Researcher: The target is TsaB from Rhodobacterales, the dimerization subunit of the tRNA threonylcarbamoyltransferase complex: MTLTLGFDSSAAHCAAALLKDGVVIARHSEDMSRGQAERLMPMLEELLAAQGVGWPDLTRIGVGTGPGNFTGIRIAVAAARGLALSLGIPALGVTTFEAIRMDAQGAAAVPAPQGLYHVEGQVGQIRTVAMETLNGATLPPEPAELAVRIARLASVKVPGARPAPLYLRPADAAPARDAPPTILT

The starting nanobody, numbered sequentially along its chain: QVQLQESGGGLVQPGSSLRLSCAASGFTFSESEMHWVRQAPGKGPEWVSSIEAFFGFTNYATSVKGRFSISRDNPSKTLYLQMNSLRPEDSAVYYCARENPFGDEPGLDDLDYRGQGTQVTVSS

Predicted complex (target, then binder):
Amino acid sequence: MTLTLGFDSSAAHCAAALLKDGVVIARHSEDMSRGQAERLMPMLEELLAAQGVGWPDLTRIGVGTGPGNFTGIRIAVAAARGLALSLGIPALGVTTFEAIRMDAQGAAAVPAPQGLYHVEGQVGQIRTVAMETLNGATLPPEPAELAVRIARLASVKVPGARPAPLYLRPADAAPARDAPPTILT
Amino acid sequence: QVQLQESGGGLVQPGSSLRLSCAASGFTFSESEMHWVRQAPGKGPEWVSSIEAFFGFTNYATSVKGRFSISRDNPSKTLYLQMNSLRPEDSAVYYCARENPFGDEPGLDDLDYRGQGTQVTVSS
């Protein structure tokens, strides 16, 4: 028996879903512009309690890795990493692009700041474009469905490296971009 | 600019304790995962411990688990490592590091070091 918890806070929401043996048994989302760090873990606890299950019953964690709001992605990833460690179960990262492509073929697009979009045409090839150049790319599902897709994909992924935010070229931080220090050998 | 300043090292006997500190500035400490890494002469760097920013989850290398304790104080932007039951093999220069906020590679390659480190020497 498998029990997969999937969740995301990569945009103005906290969203979660619970998948038991391939069947969605719960989904939930809450819109919020801030407070994801304070709300995420209580919301997950409430979701589990409503289904009469506890943390030890989980067999996998799925977490959204963006793209999207950087702080929100880091909150979810930190929660997933901590849960995986404390429960002794794998955590699997799922990009919003992967979730879009569960039910769609072709290019996937995720909203970006200033009216732009991150578009993935081929896996791993991401461009930032204006709205008028989307050319039929598929946008993200609603937050609760996003969490469902994260749980479904995580339930079948091969465990590996811990989840990490999807790297996109960031808006440059104002301070100098310091090269990583050389690790002394 | 990012600055990290380690302190608290010294020369001690086996079985002793030390507490290392890392003063941080130039970045949002309260949102950064922080790490301790050590390097003994003639060896490659060894990851020691981490503490994440939002929930306080900690992790330890097997070689130090149960003896070392990582903590942080976000208001003072200070990272700590309490080292108990020190052994000669713990002798190294200890560095604090922040995790690269974009986190696109696992392990030591995602760590951002700025300080000179603090020497810990455990003589038998």
């Amino acid at each position: 028996m498998t029990l997969t918890l999937g969740f995301d806070s990569s945009a103005a929401h906290c969203a979660a879903a619970l998948l038991k043996d391939g069947v969605v048994i719960a989904r939930h989302s809450e819109d919020m512009s801030r407070g994801q760090a304070e709300r995420l873990m209580p919301m997950l606890e409430e979701l589990l309690a409503a289904q009469g299950v506890g943390w030890p019953d989980l067999t996998r964690i799925g977490v959204g890795t963006g793209p999207g709001n950087f702080t929100g992605i880091r909150i979810a990833v930190a929660a997933a990493r901590g849960l995986a460690l404390s429960l002794g179960i794998p955590a699997l990262g799922v990009t919003t692009f992967e979730a879009i492509r569960m039910d769609a073929q072709g290019a996937a697009a995720v909203p970006a700041p200033q009216g732009l979009y991150h578009v993935e045409g081929q896996v791993g090839q991401i461009r930032t474009v204006a709205m008028e150049t989307l050319n039929g790319a598929t946008l993200p599902p609603e937050p609760a469905e996003l969490a469902v897709r994260i749980a479904r994909l995580a339930s079948v992924k091969v465990p590996g490296a811990r989840p990490a935010p999807l790297y996109l070229r960031p808006a440059d931080a104002a301070p100098a971009r310091d090269a990583p220090p050389t690790i002394l050998t | 600019q990012v600055q990290l300043q380690e302190s608290g090292g010294g020369l001690v006997q086996p079985g002793s304790s030390l507490r290392l500190s890392c003063a941080a500035s130039g970045f949002t400490f309260s949102e950064s995962e922080m790490h301790w890494v050590r390097q003994a002469p003639g060896k490659g760097p060894e990851w020691v411990s981490s503490i994440e920013a939002f929930f306080g989850f900690t992790n330890y290398a097997t070689s130090v688990k149960g003896r070392f304790s990582i903590s942080r104080d976000n208001p003072s932007k200070t990272l700590y490592l309490q080292m108990n039951s020190l052994r000669p093999e713990d002798s190294a220069v200890y560095y604090c590091a922040r995790e690269n906020p974009f986190g696109d590679e696992p392990g030591l390659d995602d760590l951002d070091y700025r300080g000179q480190g603090t020497q810990v020497t455990v003589s038998s």

Modeller: All structures and binding outcomes here are computed rather than measured.

Researcher: The first trial makes two replacements in the binder's CDR3, G to S at position 103 and D to E at position 104. Stronger or weaker binding?

Modeller: Predicted to be far stronger, so this becomes the baseline. Binder G103 only grazes target A164, and D104 has no steady partner. In the shifted pose, binder S103 makes backbone hydrogen bonds to target R81 and R162, while E104 rests against target A161 and pairs backbones with R162. This trial cannot divide the credit.

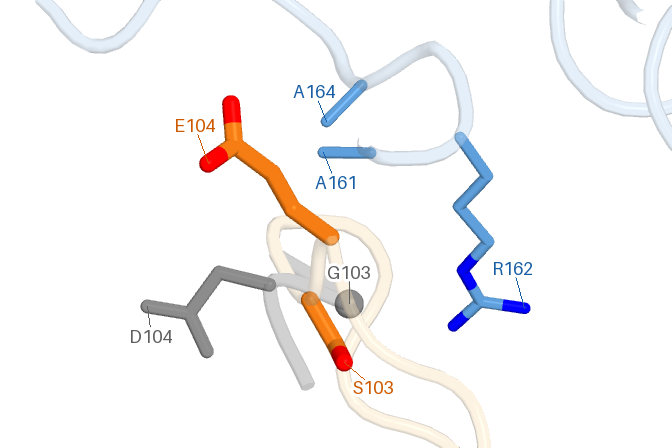
G to S at position 103 and D to E at position 104 (old gray, new orange), near target A161, R162 and A164 (blue). Dashes in these pictures mark polar contacts in a single prediction; the text goes by what most predictions agree on, which may be fewer bonds.

Researcher: Would F to N at position 27, in CDR1, be an upgrade?

Modeller: No, a predicted downgrade. A faint contact with target D178 disappears, and binder E52 leaves target A78. The ring may support the loop's shape.

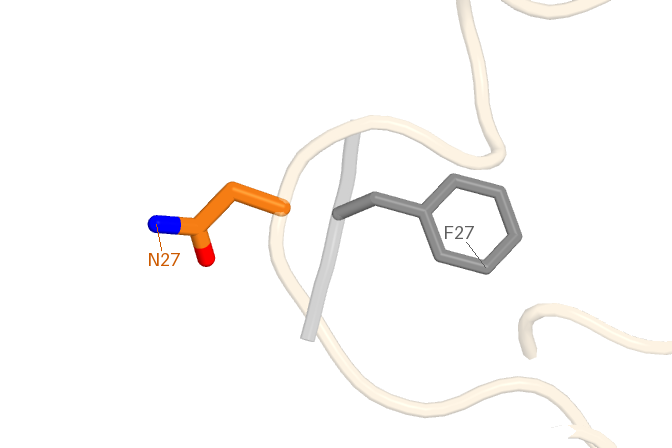
F to N at position 27, with no target residue close enough to draw.

Researcher: Tighter or looser after E to Y at position 104?

Modeller: Looser, as modelled. Tyrosine keeps the contacts with target A161 and R162 and adds A164 as the pose shifts, so the contacts don't explain the decline.

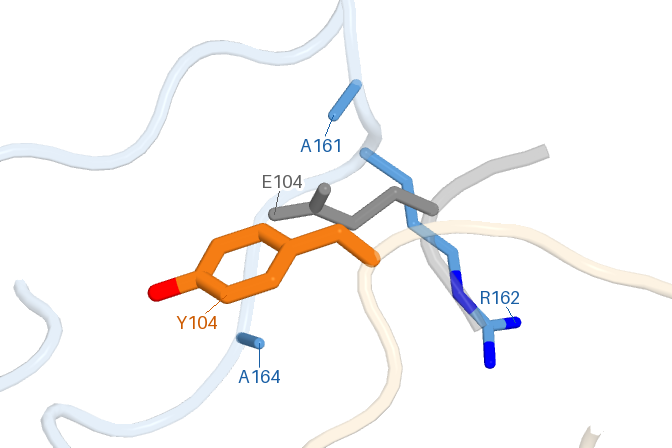
E to Y at position 104, near target A161, R162 and A164.

Researcher: Does E to Q at position 99, in CDR3, damage the interface?

Modeller: Yes, predicted binding suffers. Salt bridges to target R81 and R162 fade to glancing contacts, the pose moves, and binder S103 and P106 lose their hold on R162. A neutral amide apparently cannot replace the negative charge beside these arginines.

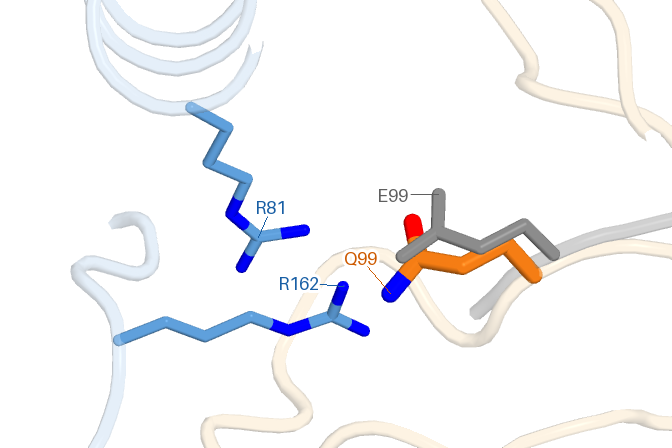
E to Q at position 99, near target R81 and R162.

Researcher: Is N to E at position 100 bad news?

Modeller: Yes, very bad news for predicted binding. Binder N100 lies against target P181, whereas glutamate only brushes P175. The binder shifts, losing E31's packing against target T71, F102's against target P165, and S103's bond to target R162. The extra length or charge may unsettle CDR3.

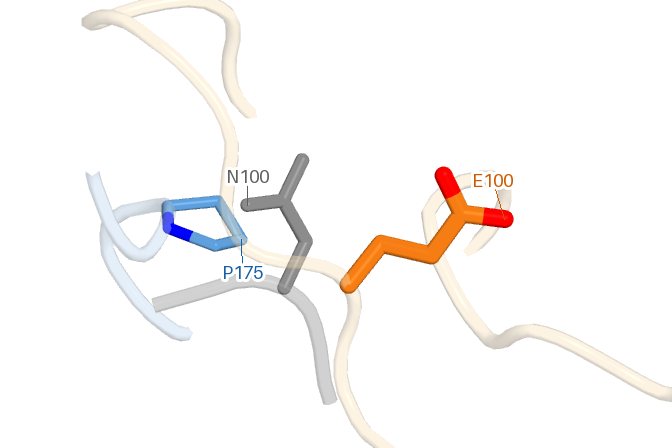
N to E at position 100, near target P175.

Researcher: Pick the word for F to K at position 27: stronger or weaker?

Modeller: Weaker, by prediction. The light touch on target D178 goes, and binder E52 again leaves target A78, although binder F102 gains target L166. Both polar replacements do worse, suggesting a structural role for the phenylalanine.

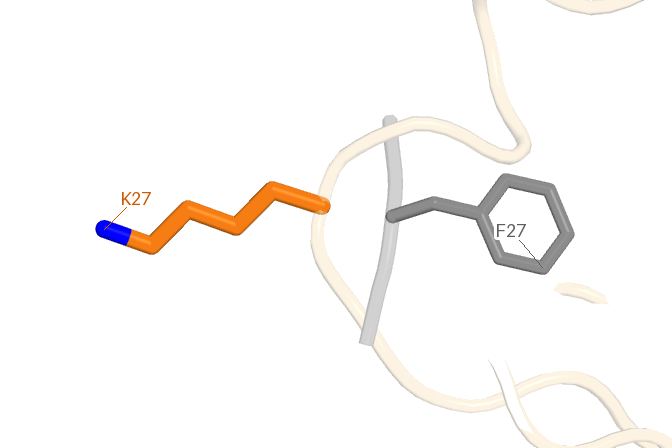
F to K at position 27, with no target residue close enough to draw.

Researcher: Suppose we swap E to D at position 104. An upgrade?

Modeller: No, a computed downgrade, so glutamate itself helps when binder S103 is present. Aspartate has the same charge and keeps the same contacts with target A161 and R162, leaving the longer side chain's advantage unexplained.

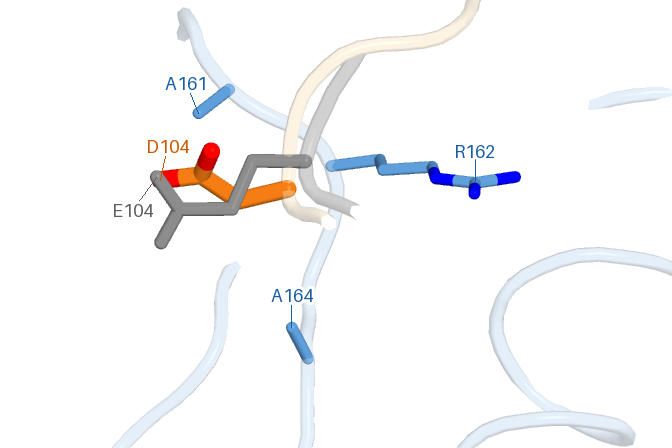
E to D at position 104, near target A161, R162 and A164.

Researcher: Tighter or looser with P to Y at position 101, in CDR3?

Modeller: Predicted tighter, and it joins the baseline. Tyrosine preserves proline's packing against target R74 and backbone hydrogen bond to R81, and also reaches target P165. Binder F54 gains target A37. The added packing may outweigh the loss of binder E99's salt bridge to target R81.

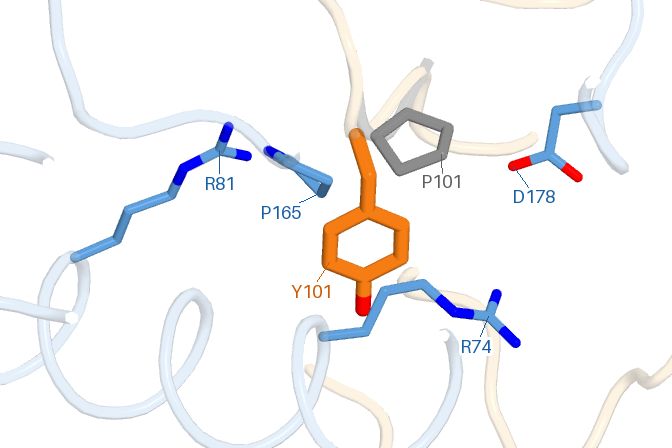
P to Y at position 101, near target R74, R81, P165 and D178.

Researcher: Do S to M at position 103 and D to N at position 112 together harm the interface?

Modeller: Yes, predicted binding suffers greatly. In the baseline, binder S103 has backbone hydrogen bonds to target R81 and R162, and binder D112 skims target T182. The variant cannot be placed reliably, so its contacts are unknown, and neither replacement can be blamed alone.

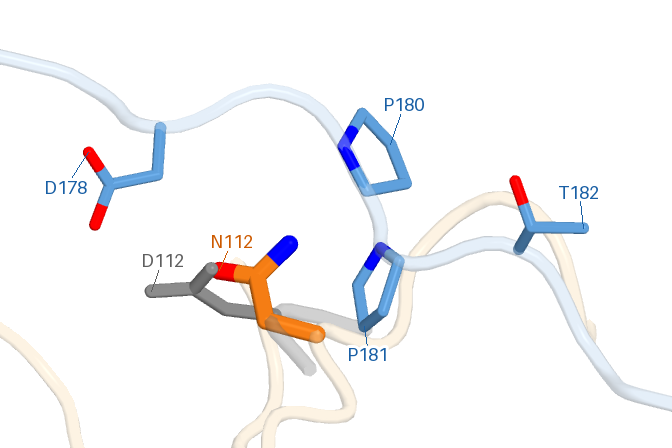
D to N at position 112, near target D178, P180, P181 and T182.

Researcher: Is it bad news to combine F to L at position 102 with D to W at position 109, both in CDR3?

Modeller: Yes, expected binding is far worse. Binder F102 nestles against target F70, P165 and Y167; leucine keeps only Y167 and adds P175. Position 109, previously without a steady partner, reaches target I183, but the pose shifts and binder F54 loses target A37. Losing the ring may matter, though the two effects are entangled.

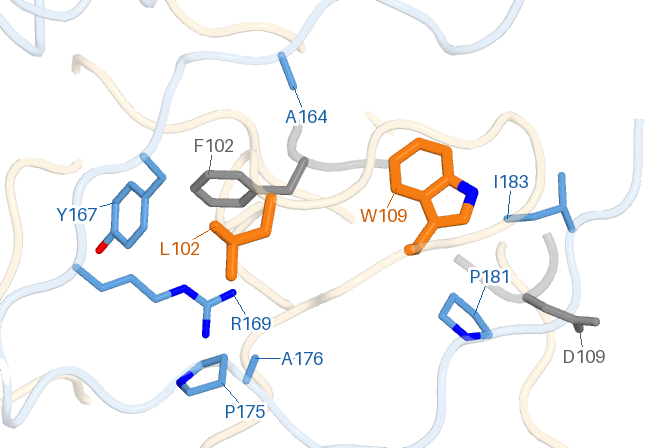
F to L at position 102 and D to W at position 109, with target residues including Y167, P175 and I183.

Researcher: And F to V at position 102 alone: stronger or weaker?

Modeller: Far weaker in the prediction. Of the ring's three partners, valine just grazes target Y167. The shifted binder gains contact between its N59 and target L85, but its E52 and F54 leave target A78 and A37 respectively, and its Y101 loses the bond to target R81. Valine seems too small for this aromatic patch.

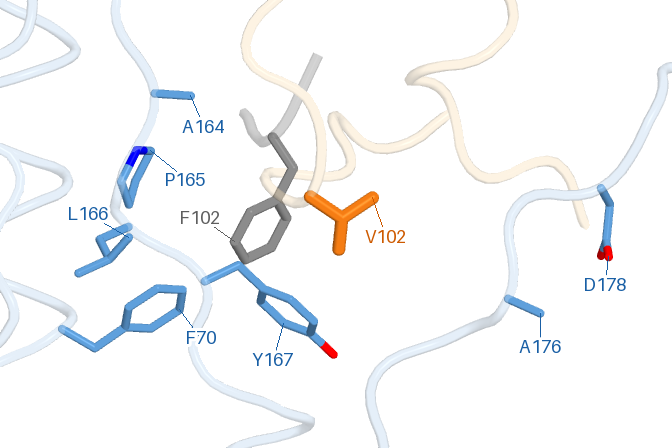
F to V at position 102, with target residues including F70, P165 and Y167.

Researcher: Would F to W at position 54, in CDR2, be an upgrade?

Modeller: No, a modelled downgrade. Tryptophan retains target A37, R74 and I75 but trades T71 for A78. Binder F57 gains target L83, while binder E31 loses its hydrogen bond and packing with target T71. The larger ring may disturb that neighbouring contact.

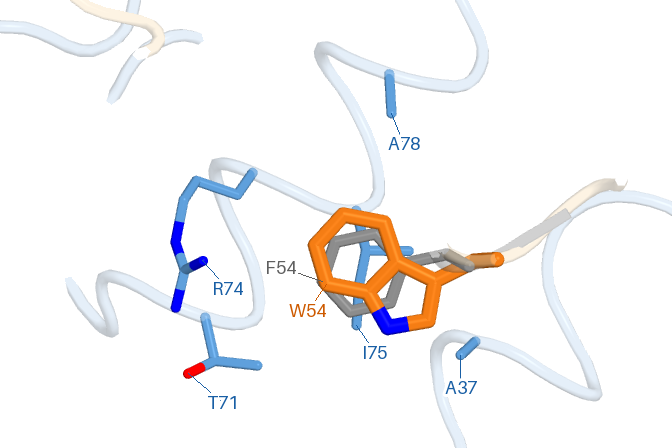
F to W at position 54, near target A37, T71, R74, I75 and A78.

Researcher: Tighter or looser after F to M at position 54?

Modeller: Predicted to be far looser. Phenylalanine sits against target A37, T71, R74 and I75, but methionine yields no trustworthy pose to compare. Taken with tryptophan, this suggests a preference for a rigid ring of phenylalanine's size.

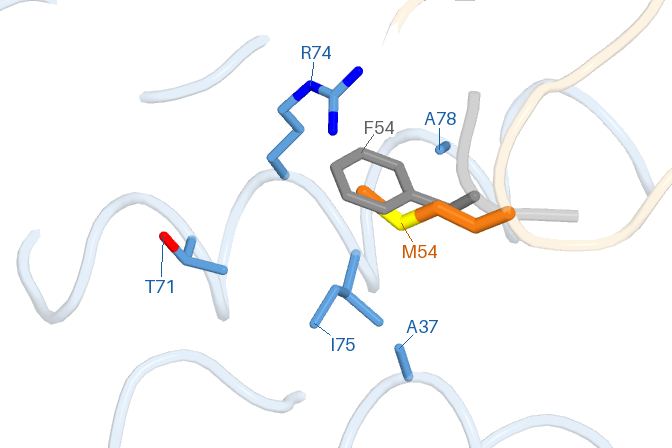
F to M at position 54, near target A37, T71, R74, I75 and A78.

Researcher: Does S to Y at position 32, in CDR1, damage the interface?

Modeller: No, it benefits predicted binding and enters the baseline. Serine scarcely reaches target R74, whereas tyrosine lies against it, plausibly because a ring offers arginine a broad surface. The pose also adjusts, bringing binder Y95 and Y113 onto target I183.

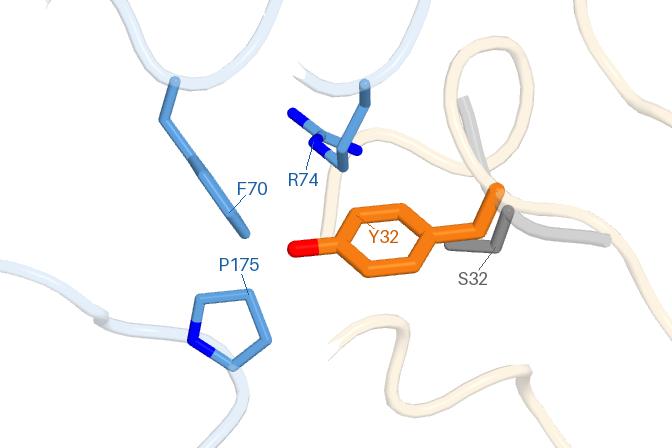
S to Y at position 32, near target F70, R74 and P175.

Researcher: Is E to W at position 104 bad news?

Modeller: Yes, computed binding falls sharply. Tryptophan still meets target A161 but loses the backbone pairing with R162. As the binder moves, its F54 leaves target A37, and its Y95 and Y113 leave target I183. Since tyrosine also shifts the pose and does worse, bulky rings probably fit poorly here.

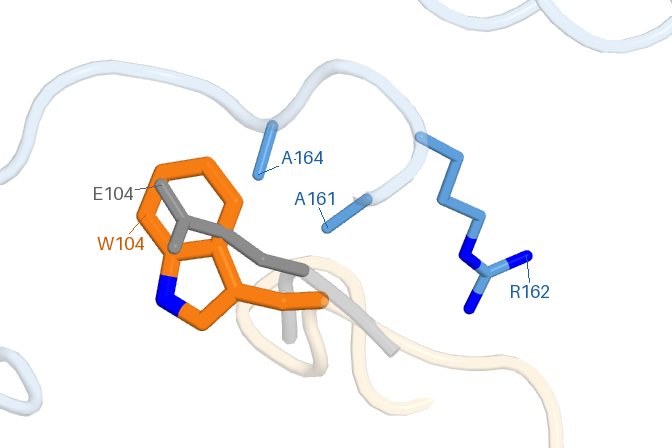
E to W at position 104, near target A161, R162 and A164.

Researcher: Stronger or weaker with Y to A at position 101 plus Y to F at position 113, both in CDR3?

Modeller: Much weaker, as predicted. Alanine loses the backbone bond to target R81 and only brushes F70, R74 and P165, while binder F113 lets go of target I183. Binder E99 trades its salt bridge with target R162 for bridges with R74 and R81. Binder E31 loses its bridge to target R74, and F54 its contact with target A37. Either replacement could be responsible.

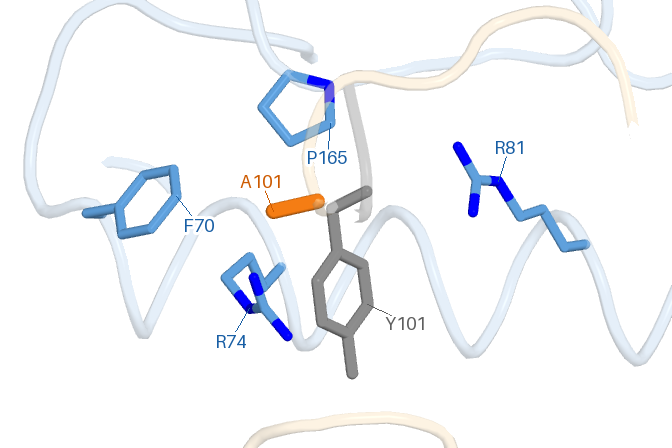
Y to A at position 101, near target F70, R74, R81 and P165.

Researcher: Which design is best overall?

Modeller: The one carrying Y32, Y101, S103 and E104, predicted to bind far better than the start, with a confidently modelled interface: QVQLQESGGGLVQPGSSLRLSCAASGFTFSEYEMHWVRQAPGKGPEWVSSIEAFFGFTNYATSVKGRFSISRDNPSKTLYLQMNSLRPEDSAVYYCARENYFSEEPGLDDLDYRGQGTQVTVSS

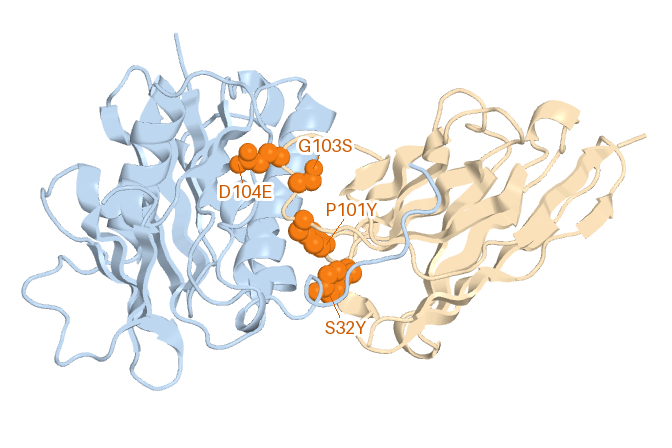
The final complex, with the target pale blue, the binder pale orange and side chains differing from the start as orange spheres.

Researcher: What does this target want from a binder?

Modeller: The predictions favor aromatic rings against its helices and adjoining loop: binder Y32 and Y101 on target R74, binder F102 on target F70, P165 and Y167, and binder F54 around target I75. Binder F55 packs alongside, and binder E31 bonds to target T71 and R74, though neither is varied here.

Around target R162, they favor a negative charge at binder position 99, with S103 and E104 supplying backbone hydrogen bonds. They also favor keeping binder F27 and N100, despite their modest contacts.

They disfavor bulky rings or aspartate at binder position 104, tryptophan or methionine at 54, and a small aliphatic side chain at 102. Added bulk appears to help only where it leaves most of the surrounding interface intact.